The target is the KH-like domain of the GTPase Der from Mycoplasmoides gallisepticum.

Target sequence: IKISTSLLNDVVQKAHMINQPPIFNGNRLSITYTTQAQGQIPTFVLFCNNPDYLHFSYARYLENKIREAFGLSYVPITLYFKSKN

Starting nanobody binder, numbered sequentially like the target: AVQLQASGGGFVQPGGSLRLSCAASGFTSSIGLMGWFRQAPGKEREFVSYILWSTGATYYEDSVKGRFTISRDNSKNTVYLQMNSLRAEDTATYYCAATPRGKFSTRNLLIYYWGQGTQVTVSS

Nothing here rests on measurement; every structure and every effect on binding is predicted.

Does mutating the binder's Ser105 to Arg leave predicted binding better or worse than at the start? Worse. Ser105, in CDR3, hydrogen-bonds to the backbone of target Ile77, whereas the variant has no reliable modelled position on the target. A long arginine probably cannot fit where a small hydroxyl reaches the backbone. The starting sequence remains the working design.

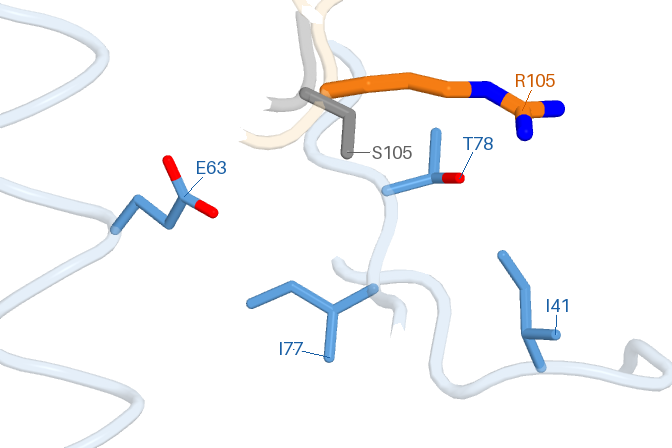
Ser105 to Arg, with the old side chain in gray, the new one in orange, and target Ile41, Glu63, Ile77 and Thr78 in blue. These views use one predicted model apiece and draw its polar contacts as dashes; some don't hold up in repeat predictions, and the text doesn't count them.

What would you expect Tyr59 to Gly, together with Ile111 to Leu, to do to binding? They are predicted to weaken it. Tyr59 in CDR2 has no steady target contact in this design, while Ile111 in CDR3 rests against target Thr78. The variant cannot be placed with confidence, and neither mutation can be blamed separately. Both are dropped.

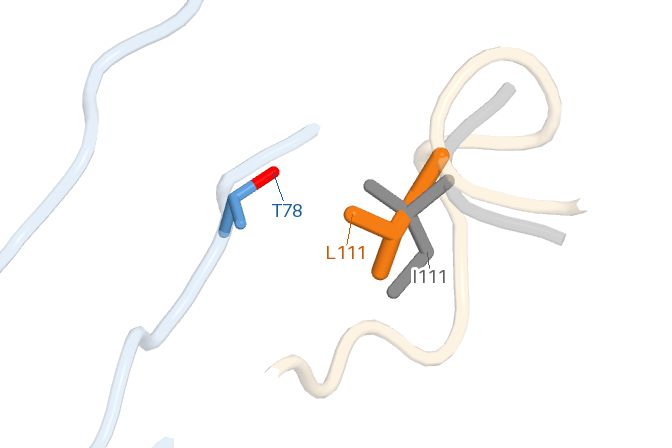
Ile111 to Leu, shown with target Thr78.

What do Arg101 to Lys and Gly102 to Asn together do to binding? They impair it in the prediction. In CDR3, Arg101 hydrogen-bonds to target Asn50, lies against Pro51 and forms a salt bridge with Asp52, while Gly102 pairs backbone to backbone with target Phe81. No dependable complex emerges for the variant. Lysine may lack arginine's reach, or asparagine may disturb the backbone pairing, and neither is kept.

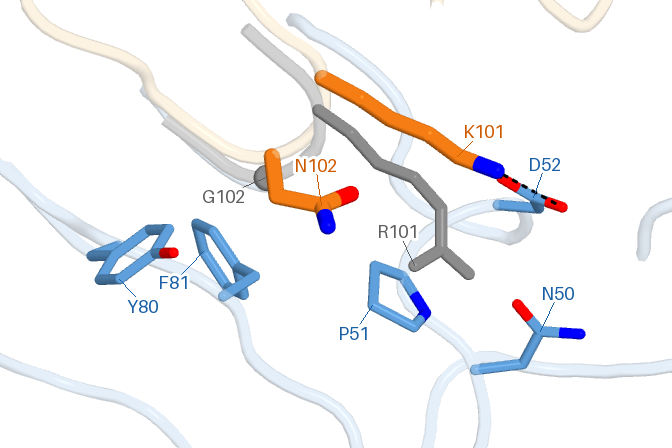
Arg101 to Lys and Gly102 to Asn, with target Asn50, Pro51, Asp52, Tyr80 and Phe81.

Is it true that Arg101 to Ile would impair recognition of the target? Yes, predicted recognition suffers. Isoleucine's side chain can supply neither the hydrogen bond to target Asn50 nor the salt bridge to Asp52, and the variant's placement is uncertain. This suggests that the site prefers a side chain with a polar tip. Arg101 stays.

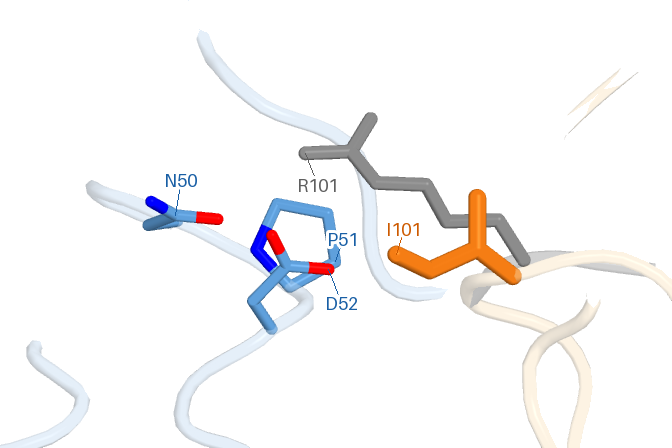
Arg101 to Ile, beside target Asn50, Pro51 and Asp52.

Does Leu52 to His push predicted affinity up or down? Up. Leu52 in CDR2 only grazes target Asp52 and Leu54, whereas histidine settles against that aspartate, plausibly because a polar ring suits an acidic neighbour. Elsewhere, the binder's framework residue Phe47 gains contact with target Phe56, while its Ser54 loses both packing and a hydrogen bond with target Asp52. His52 enters the working design.

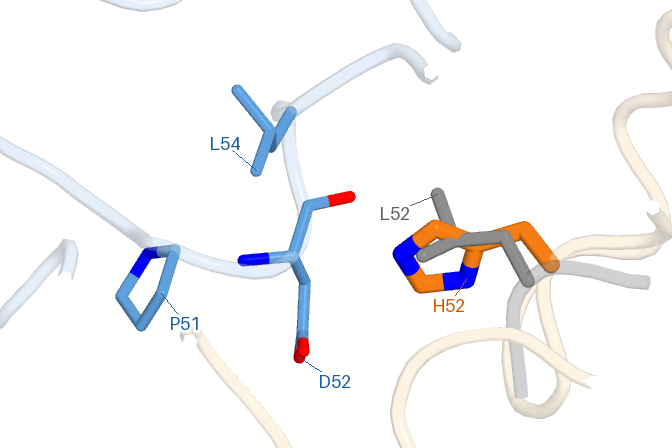
Binder Leu52 to His, with target Pro51, Asp52 and Leu54.

How would binding shift if the binder took on His52 to Arg? It is predicted to weaken greatly. His52 sits against target Asp52, but with arginine no convincing bound arrangement is found. Opposite charges attract only usefully when the geometry allows, and arginine may be too long for this spot. His52 is retained.

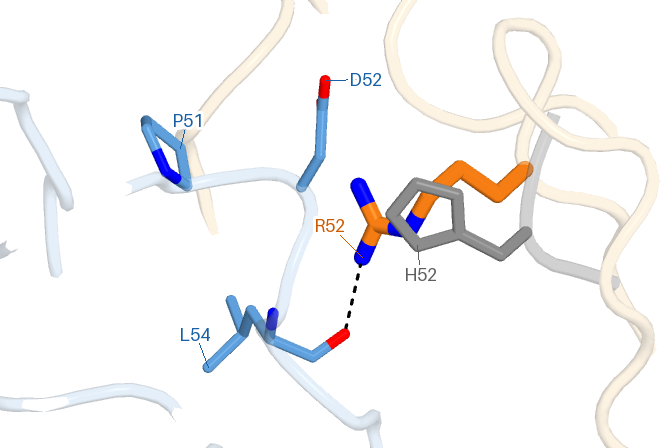
Binder His52 to Arg, with target Pro51, Asp52 and Leu54.

Does Tyr59 to Trp leave predicted binding better or worse than in the working design? Far better. Tyr59 now lies against target Phe56 and Arg60 and hydrogen-bonds to the latter. Tryptophan gives up that bond but keeps both packing contacts, and its broader ring probably covers this helical surface more fully. Binder His52 also gains a hydrogen bond to the backbone of target Leu54, and binder Ser54 again touches target Asp52. Trp59 is carried forward.

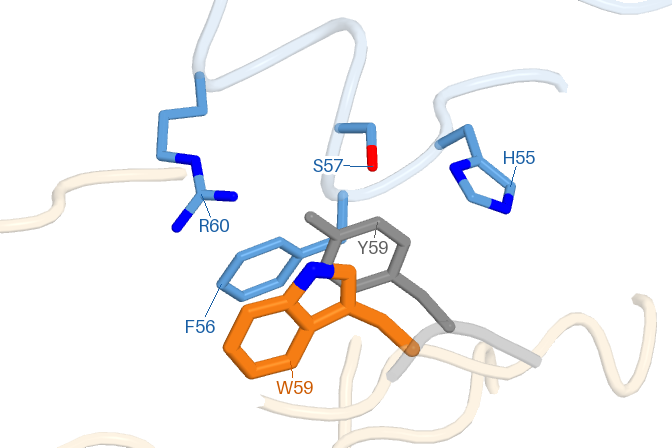
Tyr59 to Trp, with target His55, Phe56, Ser57 and Arg60.

What, if anything, would you expect Ile111 to Tyr to do to binding strength? It is expected to weaken it sharply. Ile111 only brushes target Thr78 in the working design, yet the variant has no trustworthy pose. So light a contact does not explain so large a loss, although the ring may crowd the interface or its own loop. Ile111 stays.

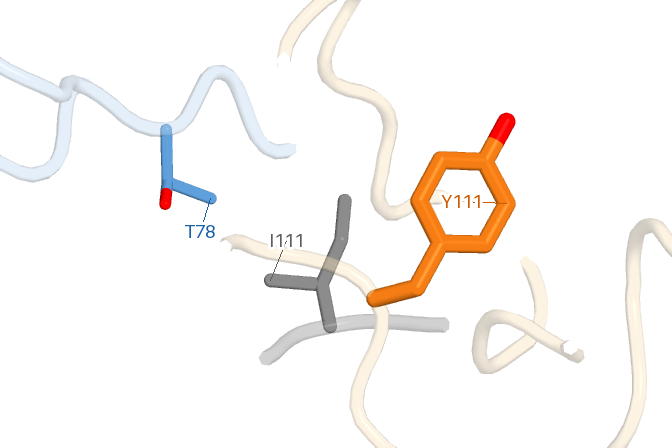
Ile111 to Tyr, shown with target Thr78.

What happens to binding when Trp59 to Tyr is combined with Arg107 to Gly? Modelled binding is severely impaired. Tyr59 keeps contact with target Phe56 but trades packing against Arg60 for a hydrogen bond. In CDR3, Arg107 lies along target Arg67 and Pro76, which glycine scarcely reaches, and binder Thr106 also loses its packing against target Arg60. Undoing the favorable tryptophan probably contributes, leaving glycine's share unclear. The working design is unchanged.

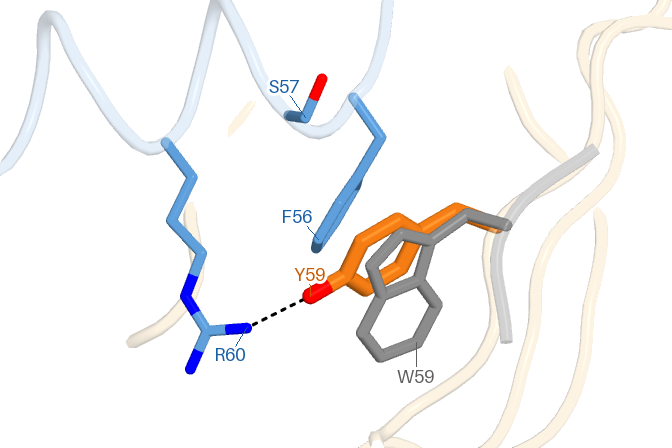
Trp59 to Tyr, with target Phe56, Ser57 and Arg60.

True or false: would Thr106 to Val with Arg107 to Val impair recognition? True, and heavily so in the prediction. Thr106 in CDR3 nestles against target Arg60 and Glu63 and hydrogen-bonds to Glu63 and Arg67. Valine has threonine's shape without its hydroxyl, and at position 107 it offers less reach toward target Arg67 and Pro76. Either loss could be why the variant finds no reliable fit. Both mutations are set aside.

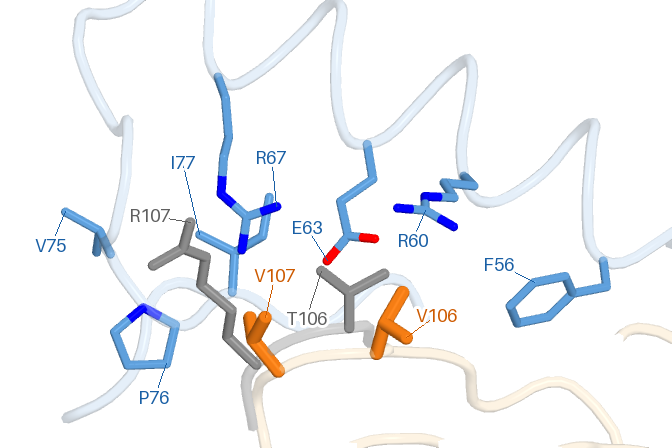
Thr106 to Val and Arg107 to Val, with target residues including Arg60, Glu63, Arg67 and Pro76.

Do Leu33 to Met and Arg101 to Tyr together move computed affinity up or down? Up. Leu33 in CDR1 hardly meets target Phe56, while the longer, flexible methionine reaches Leu54, His55 and Phe56. Tyr101 gives up the salt bridge to target Asp52 but hydrogen-bonds to its side chain and backbone, keeping the bond to Asn50 and the packing against Pro51 and Asp52. Binder Ser54 swaps packing for a hydrogen bond with that aspartate, which binder Thr55 now touches. A positive charge at position 101 thus seems dispensable, though the credit cannot be divided. Both mutations join the working design.

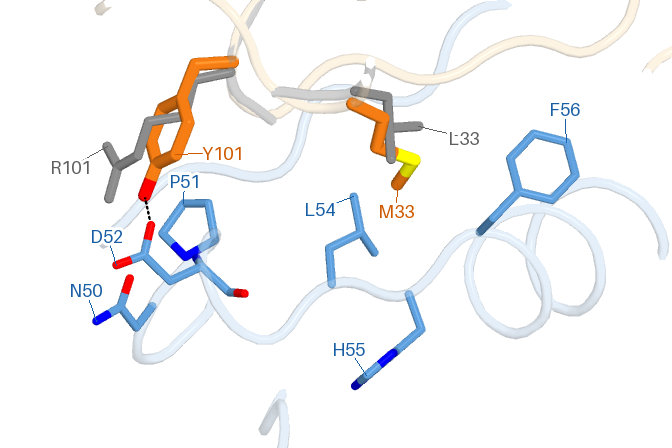
Leu33 to Met and Arg101 to Tyr, with target Asn50, Pro51, Asp52, Leu54, His55 and Phe56.

How would binding respond to Tyr101 to Met along with Phe104 to Asp? It is predicted to become much weaker. Phe104 in CDR3 sits among target Phe56, Ala59, Arg60 and Glu63, with its backbone bonded to that of Leu79. Aspartate would replace the ring with a negative charge near Glu63, while methionine would remove Tyr101's hydrogen-bonding hydroxyl. The variant yields no credible complex, so either explanation is an inference. Neither mutation is adopted.

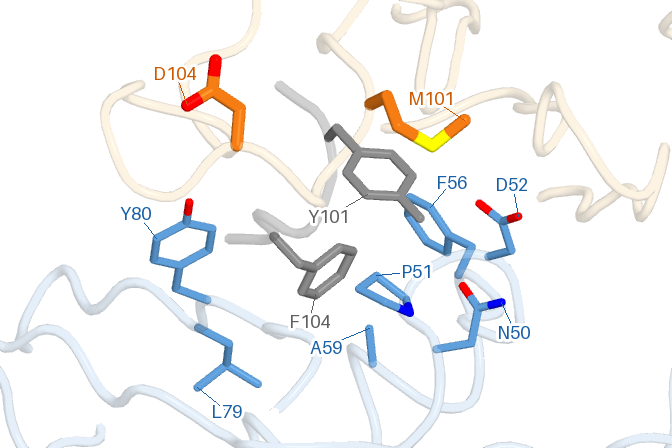
Tyr101 to Met and Phe104 to Asp, laid onto the earlier design's pose, with target residues including Asn50, Asp52, Phe56, Ala59 and Leu79.

Is predicted binding better or worse after Asn108 to Leu? Far worse. Asn108 in CDR3 touches target Ile41 and hydrogen-bonds to Thr78. Leucine is similar in size but has no polar group, and the variant cannot be positioned reliably. The amide's hydrogen bond probably matters more than extra hydrophobic surface, and Asn108 remains.

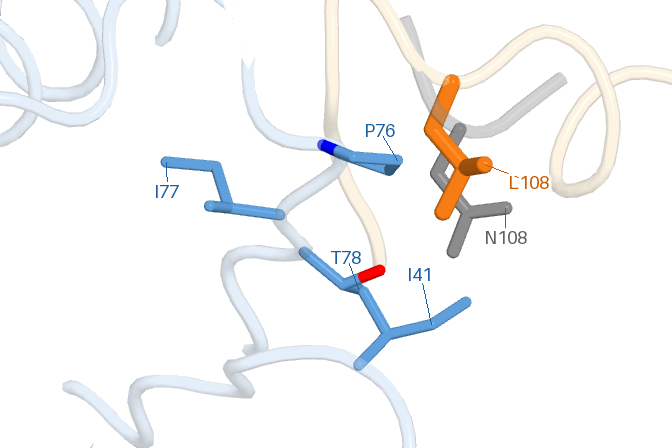
Asn108 to Leu, with target Ile41, Pro76, Ile77 and Thr78.

What effect on binding would you expect from Arg107 to Leu? A large weakening is predicted. Arg107 lies against target Arg67 and Pro76 and, in this design, hydrogen-bonds to the backbone of Ser73. Leucine keeps that packing, adds target Tyr74 and removes the like charge beside Arg67, but loses the hydrogen bond. Contact with target Phe24 also passes from binder Thr55 to Ala57. Arginine's polar tip may outweigh the repulsion, though the contacts do not fully explain the size of the loss. Arg107 is kept.

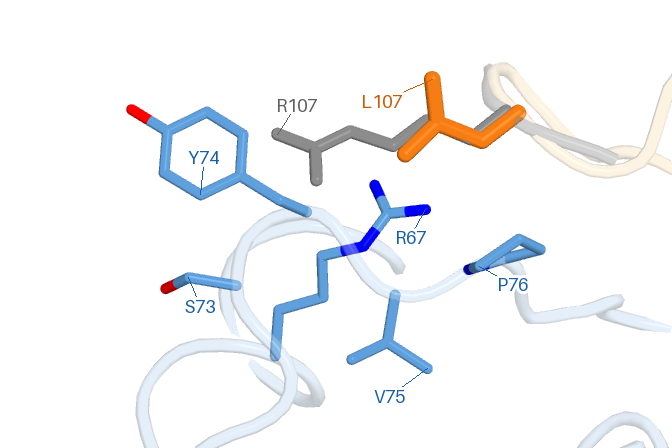
Arg107 to Leu, with target Arg67, Ser73, Tyr74, Val75 and Pro76.

What does Leu110 to Ser do to binding? It enhances modelled binding. Neither residue at this CDR3 position makes a lasting target contact, so the effect is presumably indirect, perhaps through the loop's shape. Binder Ser54, Ala57 and Trp59 gain contact with target Asp52, Phe24 and His55, respectively, while binder Met33 loses touch with target Leu54 and His55. Ser110 becomes part of the working design.

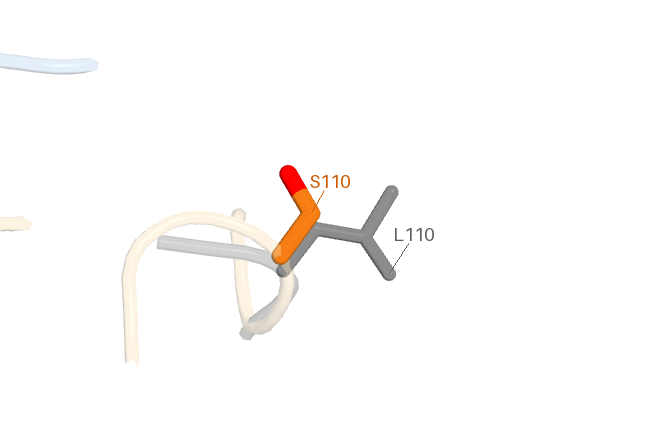
Leu110 to Ser, with no target residue near enough to be drawn.

Is it true that Gly32 to Phe plus Trp59 to Tyr would impair recognition? Yes, predicted recognition falls steeply. Gly32 in CDR1 has no steady contact, whereas phenylalanine meets target Pro51 and Leu54. Tyr59 keeps target Phe56 and bonds to Arg60, but loses tryptophan's contact with His55 and hydrogen bond to Ser57. Binder His52 and Thr58 also let go of target His55, and His52 loses its bond to the Phe56 backbone. New contacts, including binder His52 with target Asp52 and binder Phe104 with target Leu79, apparently do not compensate. The earlier comparison at position 59 implicates the loss of tryptophan, while Phe32's own effect is unknown. Both mutations are dropped.

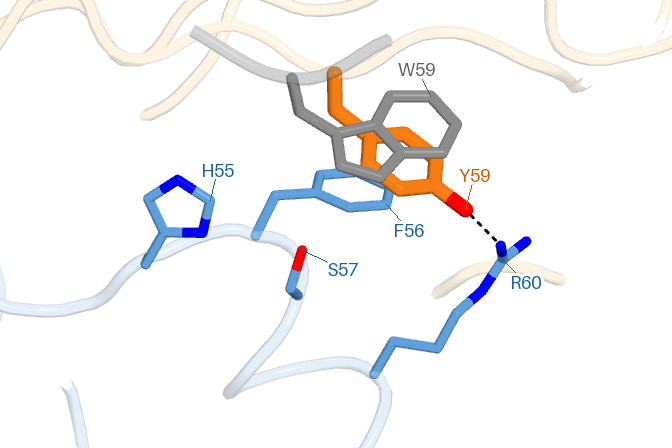
Trp59 to Tyr, with target His55, Phe56, Ser57 and Arg60.

The best design in the series carries Leu33 to Met, Leu52 to His, Tyr59 to Trp, Arg101 to Tyr and Leu110 to Ser. Its interface is modelled with confidence, and it is predicted to bind far better than the start.

Final sequence: AVQLQASGGGFVQPGGSLRLSCAASGFTSSIGMMGWFRQAPGKEREFVSYIHWSTGATWYEDSVKGRFTISRDNSKNTVYLQMNSLRAEDTATYYCAATPYGKFSTRNLSIYYWGQGTQVTVSS

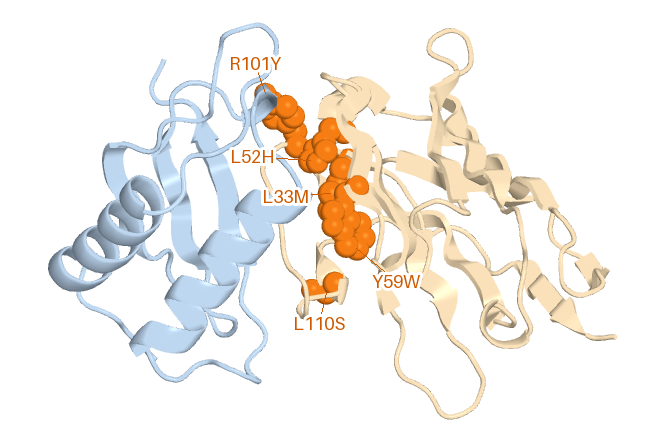
The whole final complex, with the target in pale blue, the binder in pale orange and the side chains that differ from the start as orange spheres.

The predictions favor a binder that surrounds target Phe56 with aromatic and hydrophobic side chains, here Met33, Phe47, Tyr50, Trp59 and Phe104. The clearest gain comes from tryptophan over tyrosine at position 59. Along the target stretch from Asn50 to His55, they favor hydrogen-bonding partners, supplied by the binder's His52, Ser54 and Tyr101, although Tyr101's benefit is seen only together with Met33.

In CDR3, the favored design pairs the backbones of Gly102 and Phe104 with target Phe81 and Leu79. It keeps small polar side chains at Ser105, Thr106 and Asn108, which bond to the target's Ile77 backbone, Glu63 and Thr78, respectively. Arginine is preferred at binder position 107 despite the neighbouring positive charge, as are serine at 110, away from the target, and isoleucine at 111.

The predictions argue against arginine at binder positions 52 and 105, tyrosine at 111, and purely hydrophobic replacements at 101, 107 and 108. Removing the ring at 104 or the hydroxyl at 106 also looks risky, though that evidence comes only from paired mutations.